Editing a nanobody against an ASCH domain-containing protein

The binder covers a patch of an ASCH domain-containing protein where a helical stretch rich in acidic residues and leucine lies beside strands and loops bearing hydrophobic side chains and lysines. The structures and outcomes described here are unverified predictions, computed rather than measured.

Target: MDKLFKMHTFNIDKKWLDLIKSGEKKSEIRRYYLPLEGKKVGLMNNDTDKIELIITIGIILDLKELEPEDLELIFEEAKIDEEFKKYYPCNYLYTIKKVETVH

Starting nanobody: QVQLQESGGGLVQAGGSLRLSCAASERDFNIRGMGWFRQAPGREREFLAQISRSGKFTYYAESVKDRTTISRDNAKNTVYLEMNNLNADDTGIYFCAASTFFLMDLKENVDYWGQGTQVTVSS

Structure prediction before any mutation:
């Protein structure tokens, strides 16, 4: 209980949540840097307002310093679509080290 | 299917350096990263360094970044690891690794392993 109240939470749409749960999506892209290396993060479903997964963050990369050809590979692996990439500031990559289902 | 062959292992004196090579048997457009792991006796395989397909992105484990350099020669399909100031804790089997993912700092994301090469640091 105490860990859930202190744990950082990312809001996320169901389709991305499902891809993380299946292991197909191994990273998350966010606008802001947070110092979450090695820490647990709750993934809250935007439709239900419930945390459905707990992930452990691996490394965090600043994407503004990467070359374009490397960025394209990162965007493909993060499973973001072209419309999202066009309109959402894609600044930081958070790798997912471990995924746990919340019951 | 790509095969990875390490070379350059062996006996090294403490304070010395190692230079390992890993040749890939063929180009594979799906490989996005290559790197090195090591396994000391009684320990789990640990990440050391990786380099992107372009060669322009490198990433190092914090514990070794101050004395380690990864590089590649894309014309030869070969990746190199140089590590300086060796000590007895650097003894172990060094594995070349390749991944279809850009970041491969987790062994679970490695798709291809070399057979490993022994490095032994004498004190």
């Amino acid at each position: 209980m105490d860990k859930l109240f202190k744990m950082h939470t990312f809001n996320i749409d169901k389709k991305w949540l499902d891809l993380i749960k299946s292991g197909e999506k191994k990273s998350e892209i966010r606008r802001y840097y947070l110092p979450l290396e090695g820490k647990k993060v709750g993934l809250m479903n935007n439709d239900t307002d419930k945390i459905e997964l707990i992930i452990t963050i691996g490394i965090i990369l600043d994407l503004k310093e990467l070359e374009p050809e490397d960025l394209e590979l990162i965007f493909e692996e993060a499973k973001i679509d072209e419309e999202f990439k066009k309109y959402y500031p894609c600044n930081y990559l958070y790798t997912i080290k471990k995924v746990e289902t919340v019951h | 299917q790509v095969q990875l062959q390490e070379s350059g292992g062996g006996l090294v004196q403490a304070g010395g350096s190692l230079r390992l090579s890993c040749a890939a048997s063929e180009r594979d457009f799906n490989i996005r990263g290559m790197g090195w792991f090591r396994q000391a006796p009684g320990r789990e395989r640990e990440f050391l360094a990786q380099i992107s397909r372009s060669g322009k992105f490198t990433y190092y484990a914090e514990s070794v970044k101050d004395r380690t350099t990864i590089s590649r020669d894309n014309a030869k399909n070969t990746v190199y690891l140089e590590m300086n100031n060796l000590n007895a804790d650097d003894t172990g089997i060094y594995f070349c690794a390749a991944s279809t993912f850009f970041l491969m700092d987790l062994k679970e994301n490695v798709d291809y392993w070399g057979q490993g090469t022994q490095v032994t640091v004498s004190s």

Residues are numbered sequentially along each chain, not by an antibody scheme. Every edit is to the binder, and each variant is made from and compared with the baseline, the best design so far.

The first variant combines R32M in CDR1 with R53S in CDR2. R32 packs against target L73 and E77 and forms salt bridges with E76 and E77, while R53 only grazes L73. The pair is a large predicted loss for binding. No reliable pose emerges, plausibly because positive charge is removed beside an acidic helix.

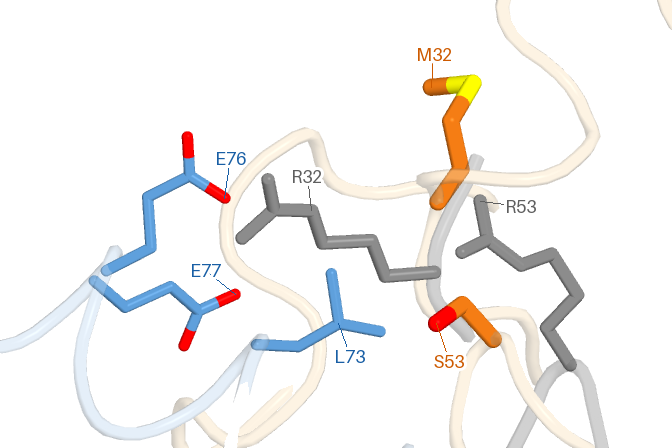
R32M and R53S near target L73, E76 and E77, with old side chains gray, new ones orange and target residues blue. Here and below, any dashes link polar atoms that lie close in one sampled model; the description keeps to bonds found in a majority of the models.

L103I and D105N alter CDR3, where L103 rests on target strand residues I59 and L61, and D105 on I59. If the binder takes on both, its engagement will likely be enhanced. I103 packs on target I59 and T95, N105 hardly reaches I59, and binder S54 leaves target E69. A better-fitting branched side chain or the removal of charge beside a hydrophobic residue could be responsible. This variant becomes the baseline.

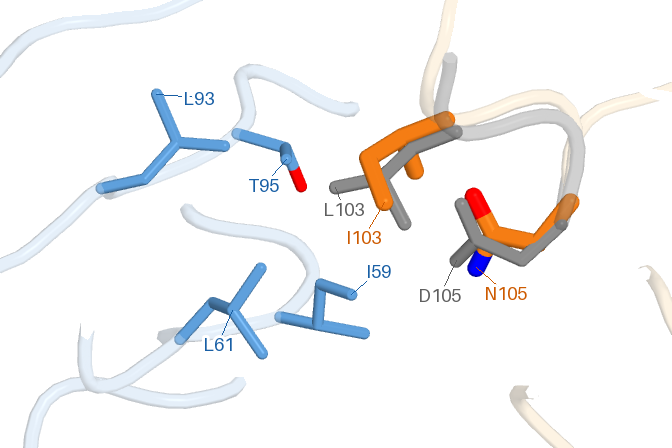
L103I and D105N with target I59, L61, L93 and T95.

F57M and F102Y change two aromatics. F57, in CDR2, lies on target L61 and L66. F102, in CDR3, packs among target L66, D70, L73 and I74, and makes a backbone hydrogen bond to E77. Predicted affinity after these edits is greatly reduced, with no dependable pose. Losing one ring and adding a hydroxyl to the other may disrupt this largely nonpolar contact.

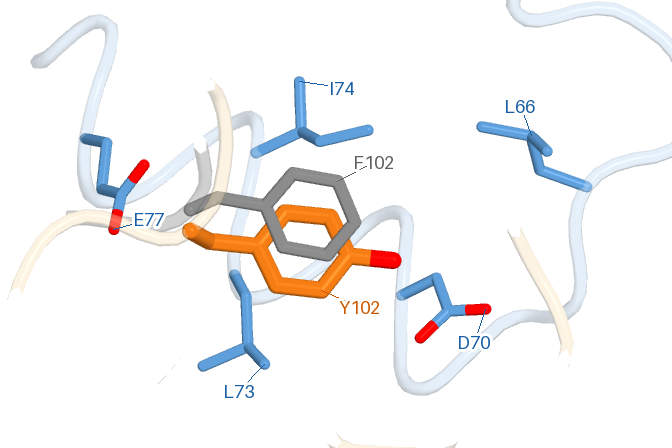
F102Y with target L66, D70, L73, I74 and E77.

R32I comes with F57W. In this baseline, R32 adds a hydrogen bond to the backbone of target L73 to its salt bridges, and F57 covers target L61 and L66. The variant may well bind less tightly in the prediction. W57 keeps the same partners, but I32 retains only packing on L73, making the lost polar bonds a likely cause.

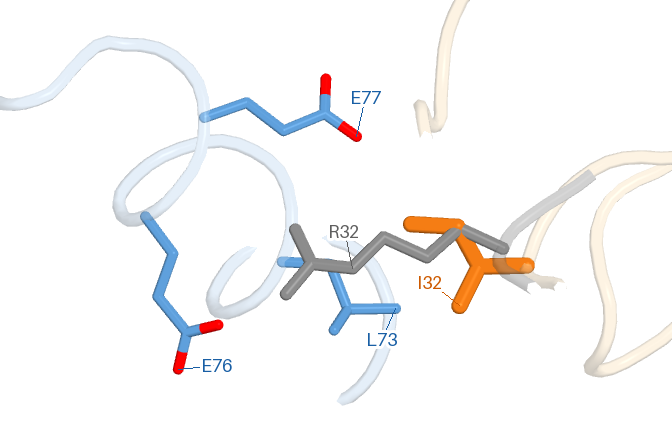
R32I with target L73, E76 and E77.

T100I and L106A are both in CDR3, where T100 brushes target E77 and L106 packs on target K97. Their modelled effect is a probable impairment. I100 remains marginal and A106 has no stable contact, though binder S54 regains target E69. Alanine is probably too short to reach the lysine.

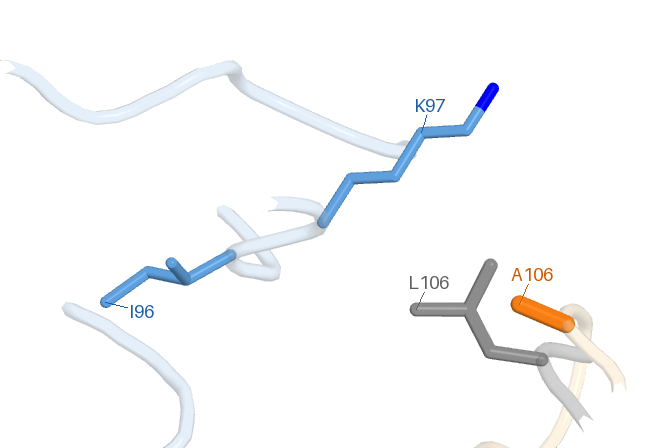
L106A with target I96 and K97.

R32H and F101W replace the arginine facing the target's glutamates and a CDR3 ring lying on target K26 and E77. Together they are a large predicted loss for binding. W101 keeps those partners, while H32 touches only L73, and binder S54 loses its hydrogen bond to target D70. Histidine, shorter and mostly uncharged, seems a poor substitute for arginine.

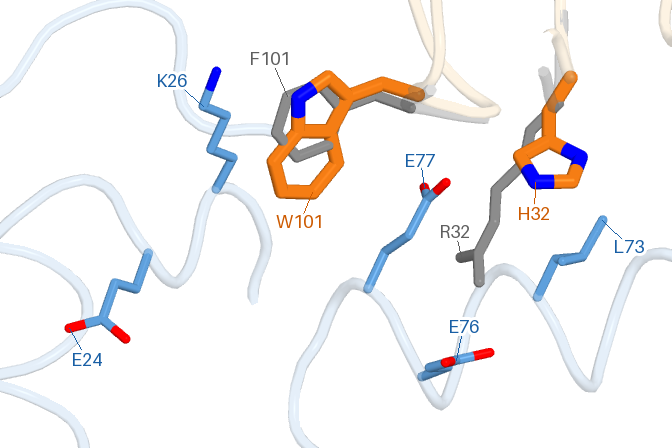
R32H and F101W with target E24, K26, L73, E76 and E77.

Y59F and I103F act over the strands, where binder Y59, in CDR2, packs on target I59, and I103 on target I59 and T95. With both edits, engagement is expected to be severely impaired. F59 keeps its contact, F103 shifts to target L61, I74, L93 and T95, and binder R32 loses its hydrogen bond to L73. The bulky ring at 103 may displace the loop, so touching more residues need not mean fitting better.

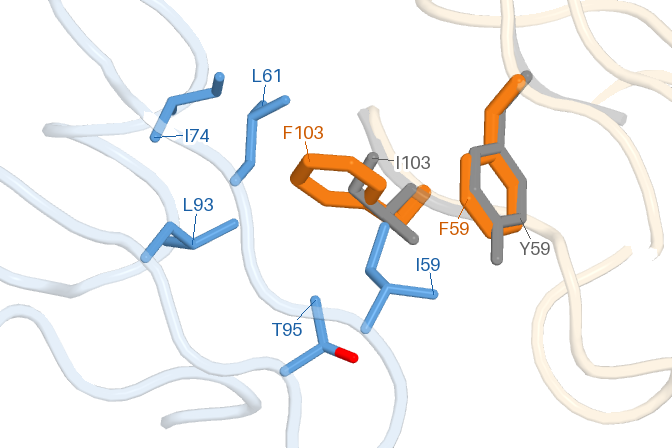
I103F and Y59F with target I59, L61, I74, L93 and T95.

F102R replaces the ring nestled among target L66, D70, L73 and I74. Predicted affinity is sharply reduced, and the binder finds no convincing pose. Despite the acidic residues nearby, this spot appears to need a hydrophobic group, and burying a charge there would be costly.

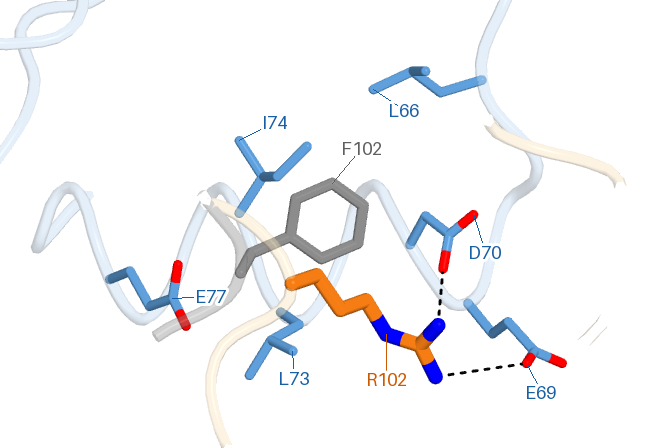
F102R with target L66, E69, D70, L73, I74 and E77.

L106Y changes the leucine resting on target K97. Taken alone, it is predicted to bind about as tightly as the baseline, and it is not kept. Y106 still packs on K97 and hydrogen-bonds to the backbone of target I96, and binder S54 regains target E69. However, binder R32 loses its hydrogen bond to L73 and its packing on E77, and F102 leaves L73. Gains and losses may cancel.

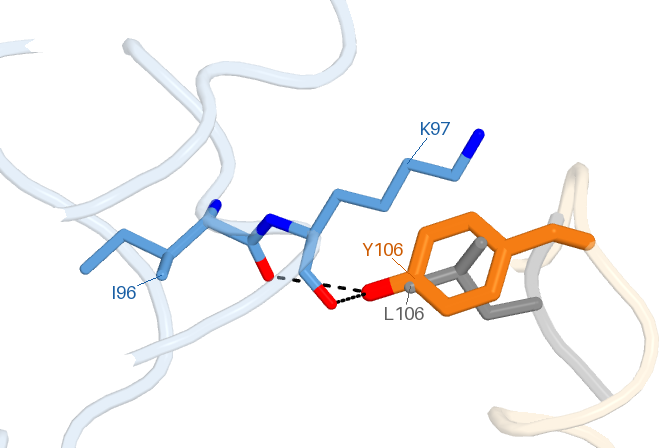
L106Y with target I96 and K97.

R32S and I103D replace the arginine paired with target E76 and E77 and the isoleucine on target I59 and T95. The modelled result is a severe impairment, without a reliable pose. Serine cannot form salt bridges, and aspartate brings charge to a mostly nonpolar surface, so either could be responsible.

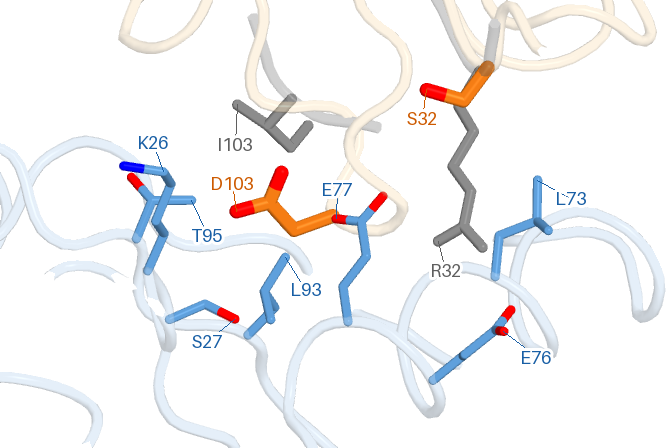
R32S and I103D laid onto the earlier design's pose, with target K26, S27, L73, E76, E77, L93 and T95.

R53K and Y59F are conservative edits to residues that skim target E69 and L73 and pack on target I59, respectively. The pair is a predicted loss for binding. K53 makes no lasting contact, and F59 stays on I59. These small changes do not clearly explain the outcome.

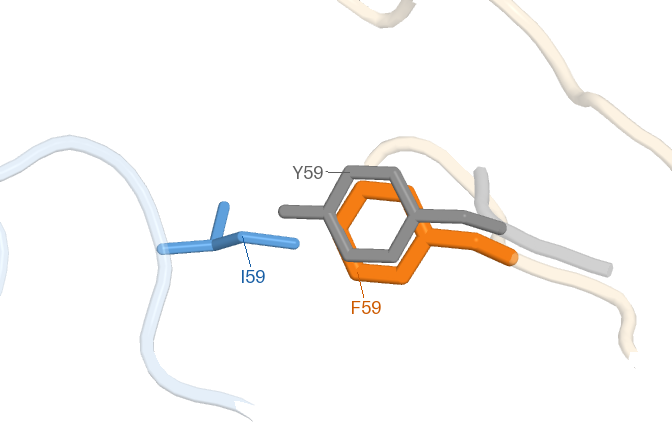
Y59F with target I59.

R32L and Y59E remove the arginine on the target's acidic helix and the ring on target I59. If the binder takes on both, engagement will likely be badly impaired. No trustworthy pose remains, perhaps because a hydrophobic group now faces charges while a charge faces a hydrophobic group.

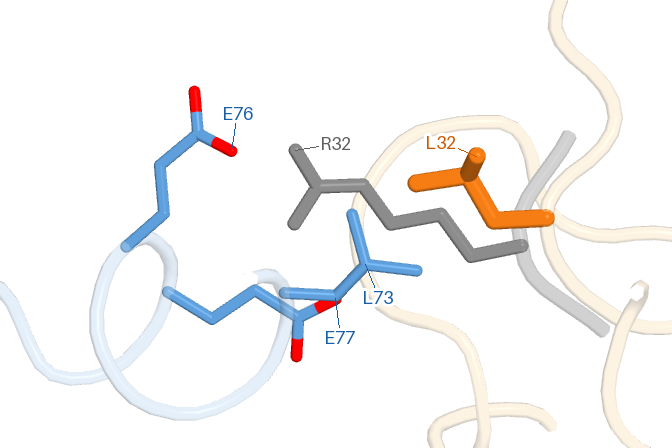
R32L laid onto the earlier design's pose, with target L73, E76 and E77.

R53K returns with F57Y. R53 lightly touches target E69 and L73, and F57 sits on target L61 and L66. Predicted affinity is greatly reduced. K53 again has no stable contact, Y57 keeps the leucines, and binder F102 loses L66. The added hydroxyl may disturb neighbouring packing, though its effect is not isolated.

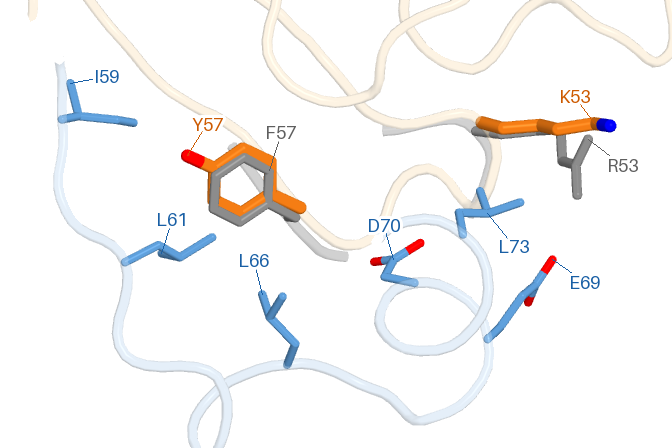
F57Y and R53K with target I59, L61, L66, E69, D70 and L73.

K56H is paired with F101W. K56, in CDR2, packs on target E67, and F101 on target K26 and E77. This variant may well bind more tightly, as modelled. Both new residues keep those partners, and binder S54 regains target E69. Tryptophan's broader ring may cover the long side chains better, but neither edit can be credited alone. Its earlier appearance alongside R32H could have masked a benefit. Both edits join the baseline.

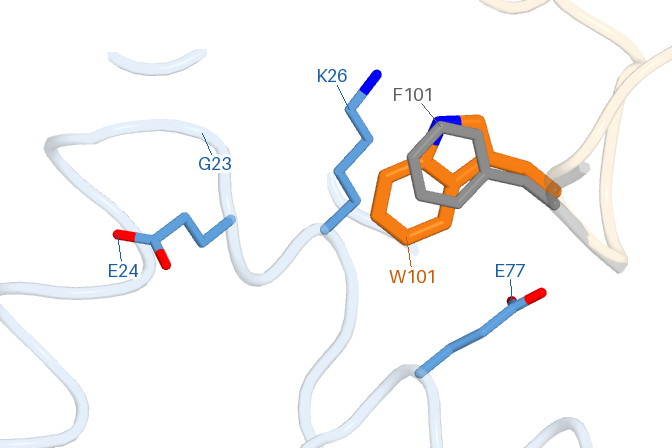
F101W with target G23, E24, K26 and E77.

F102W and L106I alter the ring among target L66, D70, L73 and I74 and the leucine on target K97. Their predicted effect is a severe impairment. W102 keeps its contacts and adds target L61 and a hydrogen bond to D70, while I106 stays on K97. The contacts do not explain the loss, although the larger ring may strain the fit.

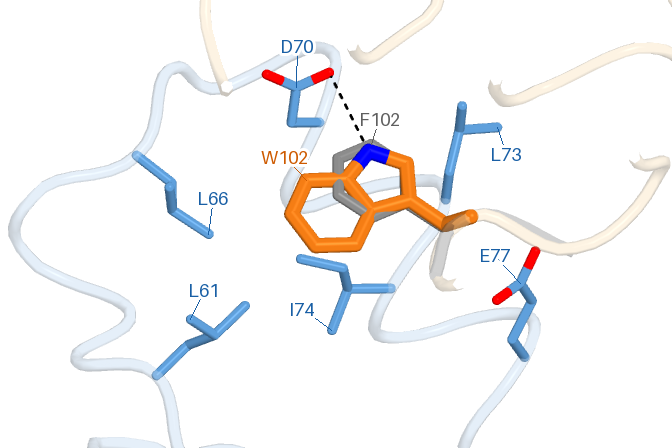
F102W with target L61, L66, D70, L73, I74 and E77.

R32H is next combined with K107P in CDR3. R32 pairs with target E76 and E77, whereas K107 has no regular partner on the target. The edits are a large predicted loss for binding. Neither new residue holds a contact. The missing salt bridges are a likely cause, though proline could also reshape the loop.

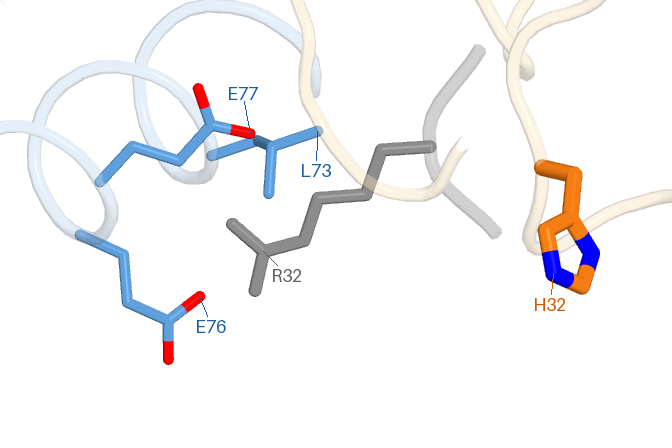
R32H with target L73, E76 and E77.

R32H by itself replaces the same arginine on target L73, E76 and E77. Engagement is expected to be severely impaired. H32 again makes no stable contact. This edit suffices for a large loss, suggesting that arginine's reach and charge matter.

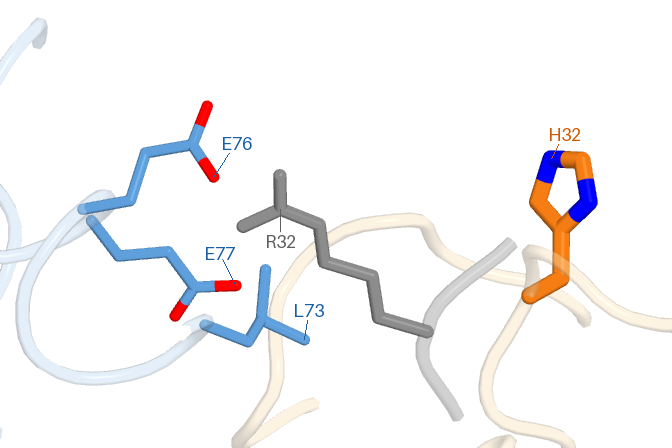
The single edit R32H with target L73, E76 and E77.

L106E changes the leucine packed against target K97. Predicted affinity is improved. E106 preserves the packing and adds a salt bridge to K97. Glutamate probably suits both parts of lysine, its hydrocarbon stem and its charged tip. The edit is carried into the baseline.

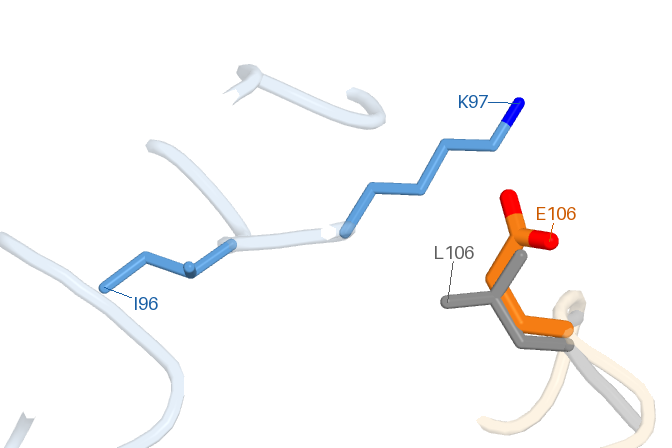
L106E with target I96 and K97.

F57I and Y59K replace the CDR2 rings on target L61 and L66 and on target I59. The variant is predicted to bind far less tightly, and no credible pose is found. Removing both flat aromatic surfaces probably leaves the hydrophobic patch poorly covered.

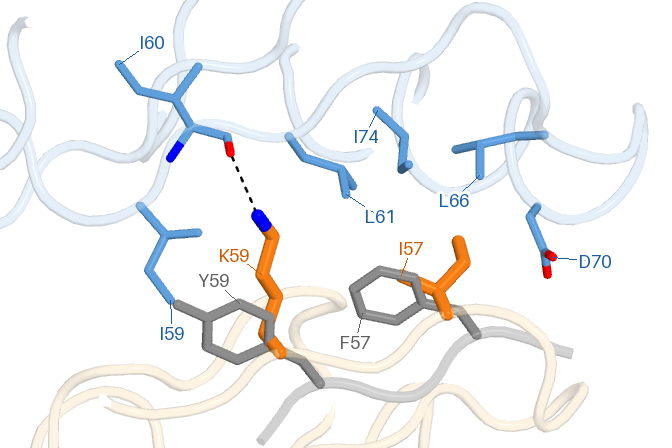
F57I and Y59K with target I59, I60, L61, L66, D70 and I74.

The best design overall carries K56H, F101W, L103I, D105N and L106E. It is predicted to bind far better than the starting nanobody, with a confidently modelled interface.

Final nanobody: QVQLQESGGGLVQAGGSLRLSCAASERDFNIRGMGWFRQAPGREREFLAQISRSGHFTYYAESVKDRTTISRDNAKNTVYLEMNNLNADDTGIYFCAASTWFIMNEKENVDYWGQGTQVTVSS

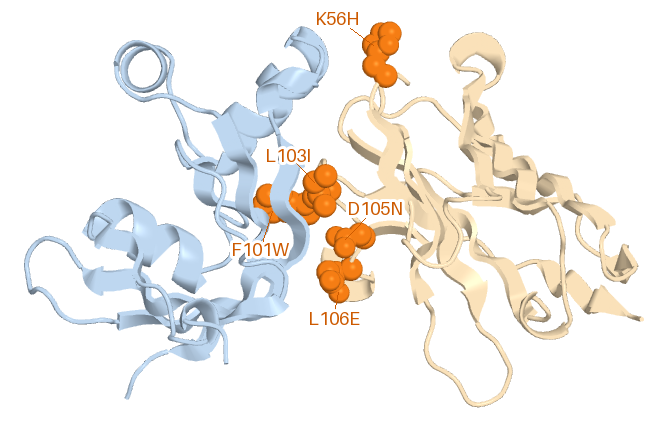
The final complex, with the target pale blue, the binder pale orange and side chains that differ from the start as orange spheres.

Against this target, the predictions favor a hydrophobic centre bordered by matched charges. The centre is binder F102 among target L66, L73 and I74, supported by F57 on target L61 and L66, Y59 on target I59, and a compact I103 on target I59, L61 and T95. At the edges, they favor binder R32 against target E76 and E77, and E106 against target K97. Binder S54 and N109 hydrogen-bond to target D70 and K26, respectively. H56, W101 and N105 are favored only as parts of paired edits.

The predictions argue most clearly against losing arginine at binder position 32 or putting a charge at 102. With less certainty, since the edits came in pairs, they also disfavor replacing R53, F57 or Y59, adding bulk at 102 or 103, placing charge over the hydrophobic strand surface, and shortening 106 until it no longer reaches the target's lysine.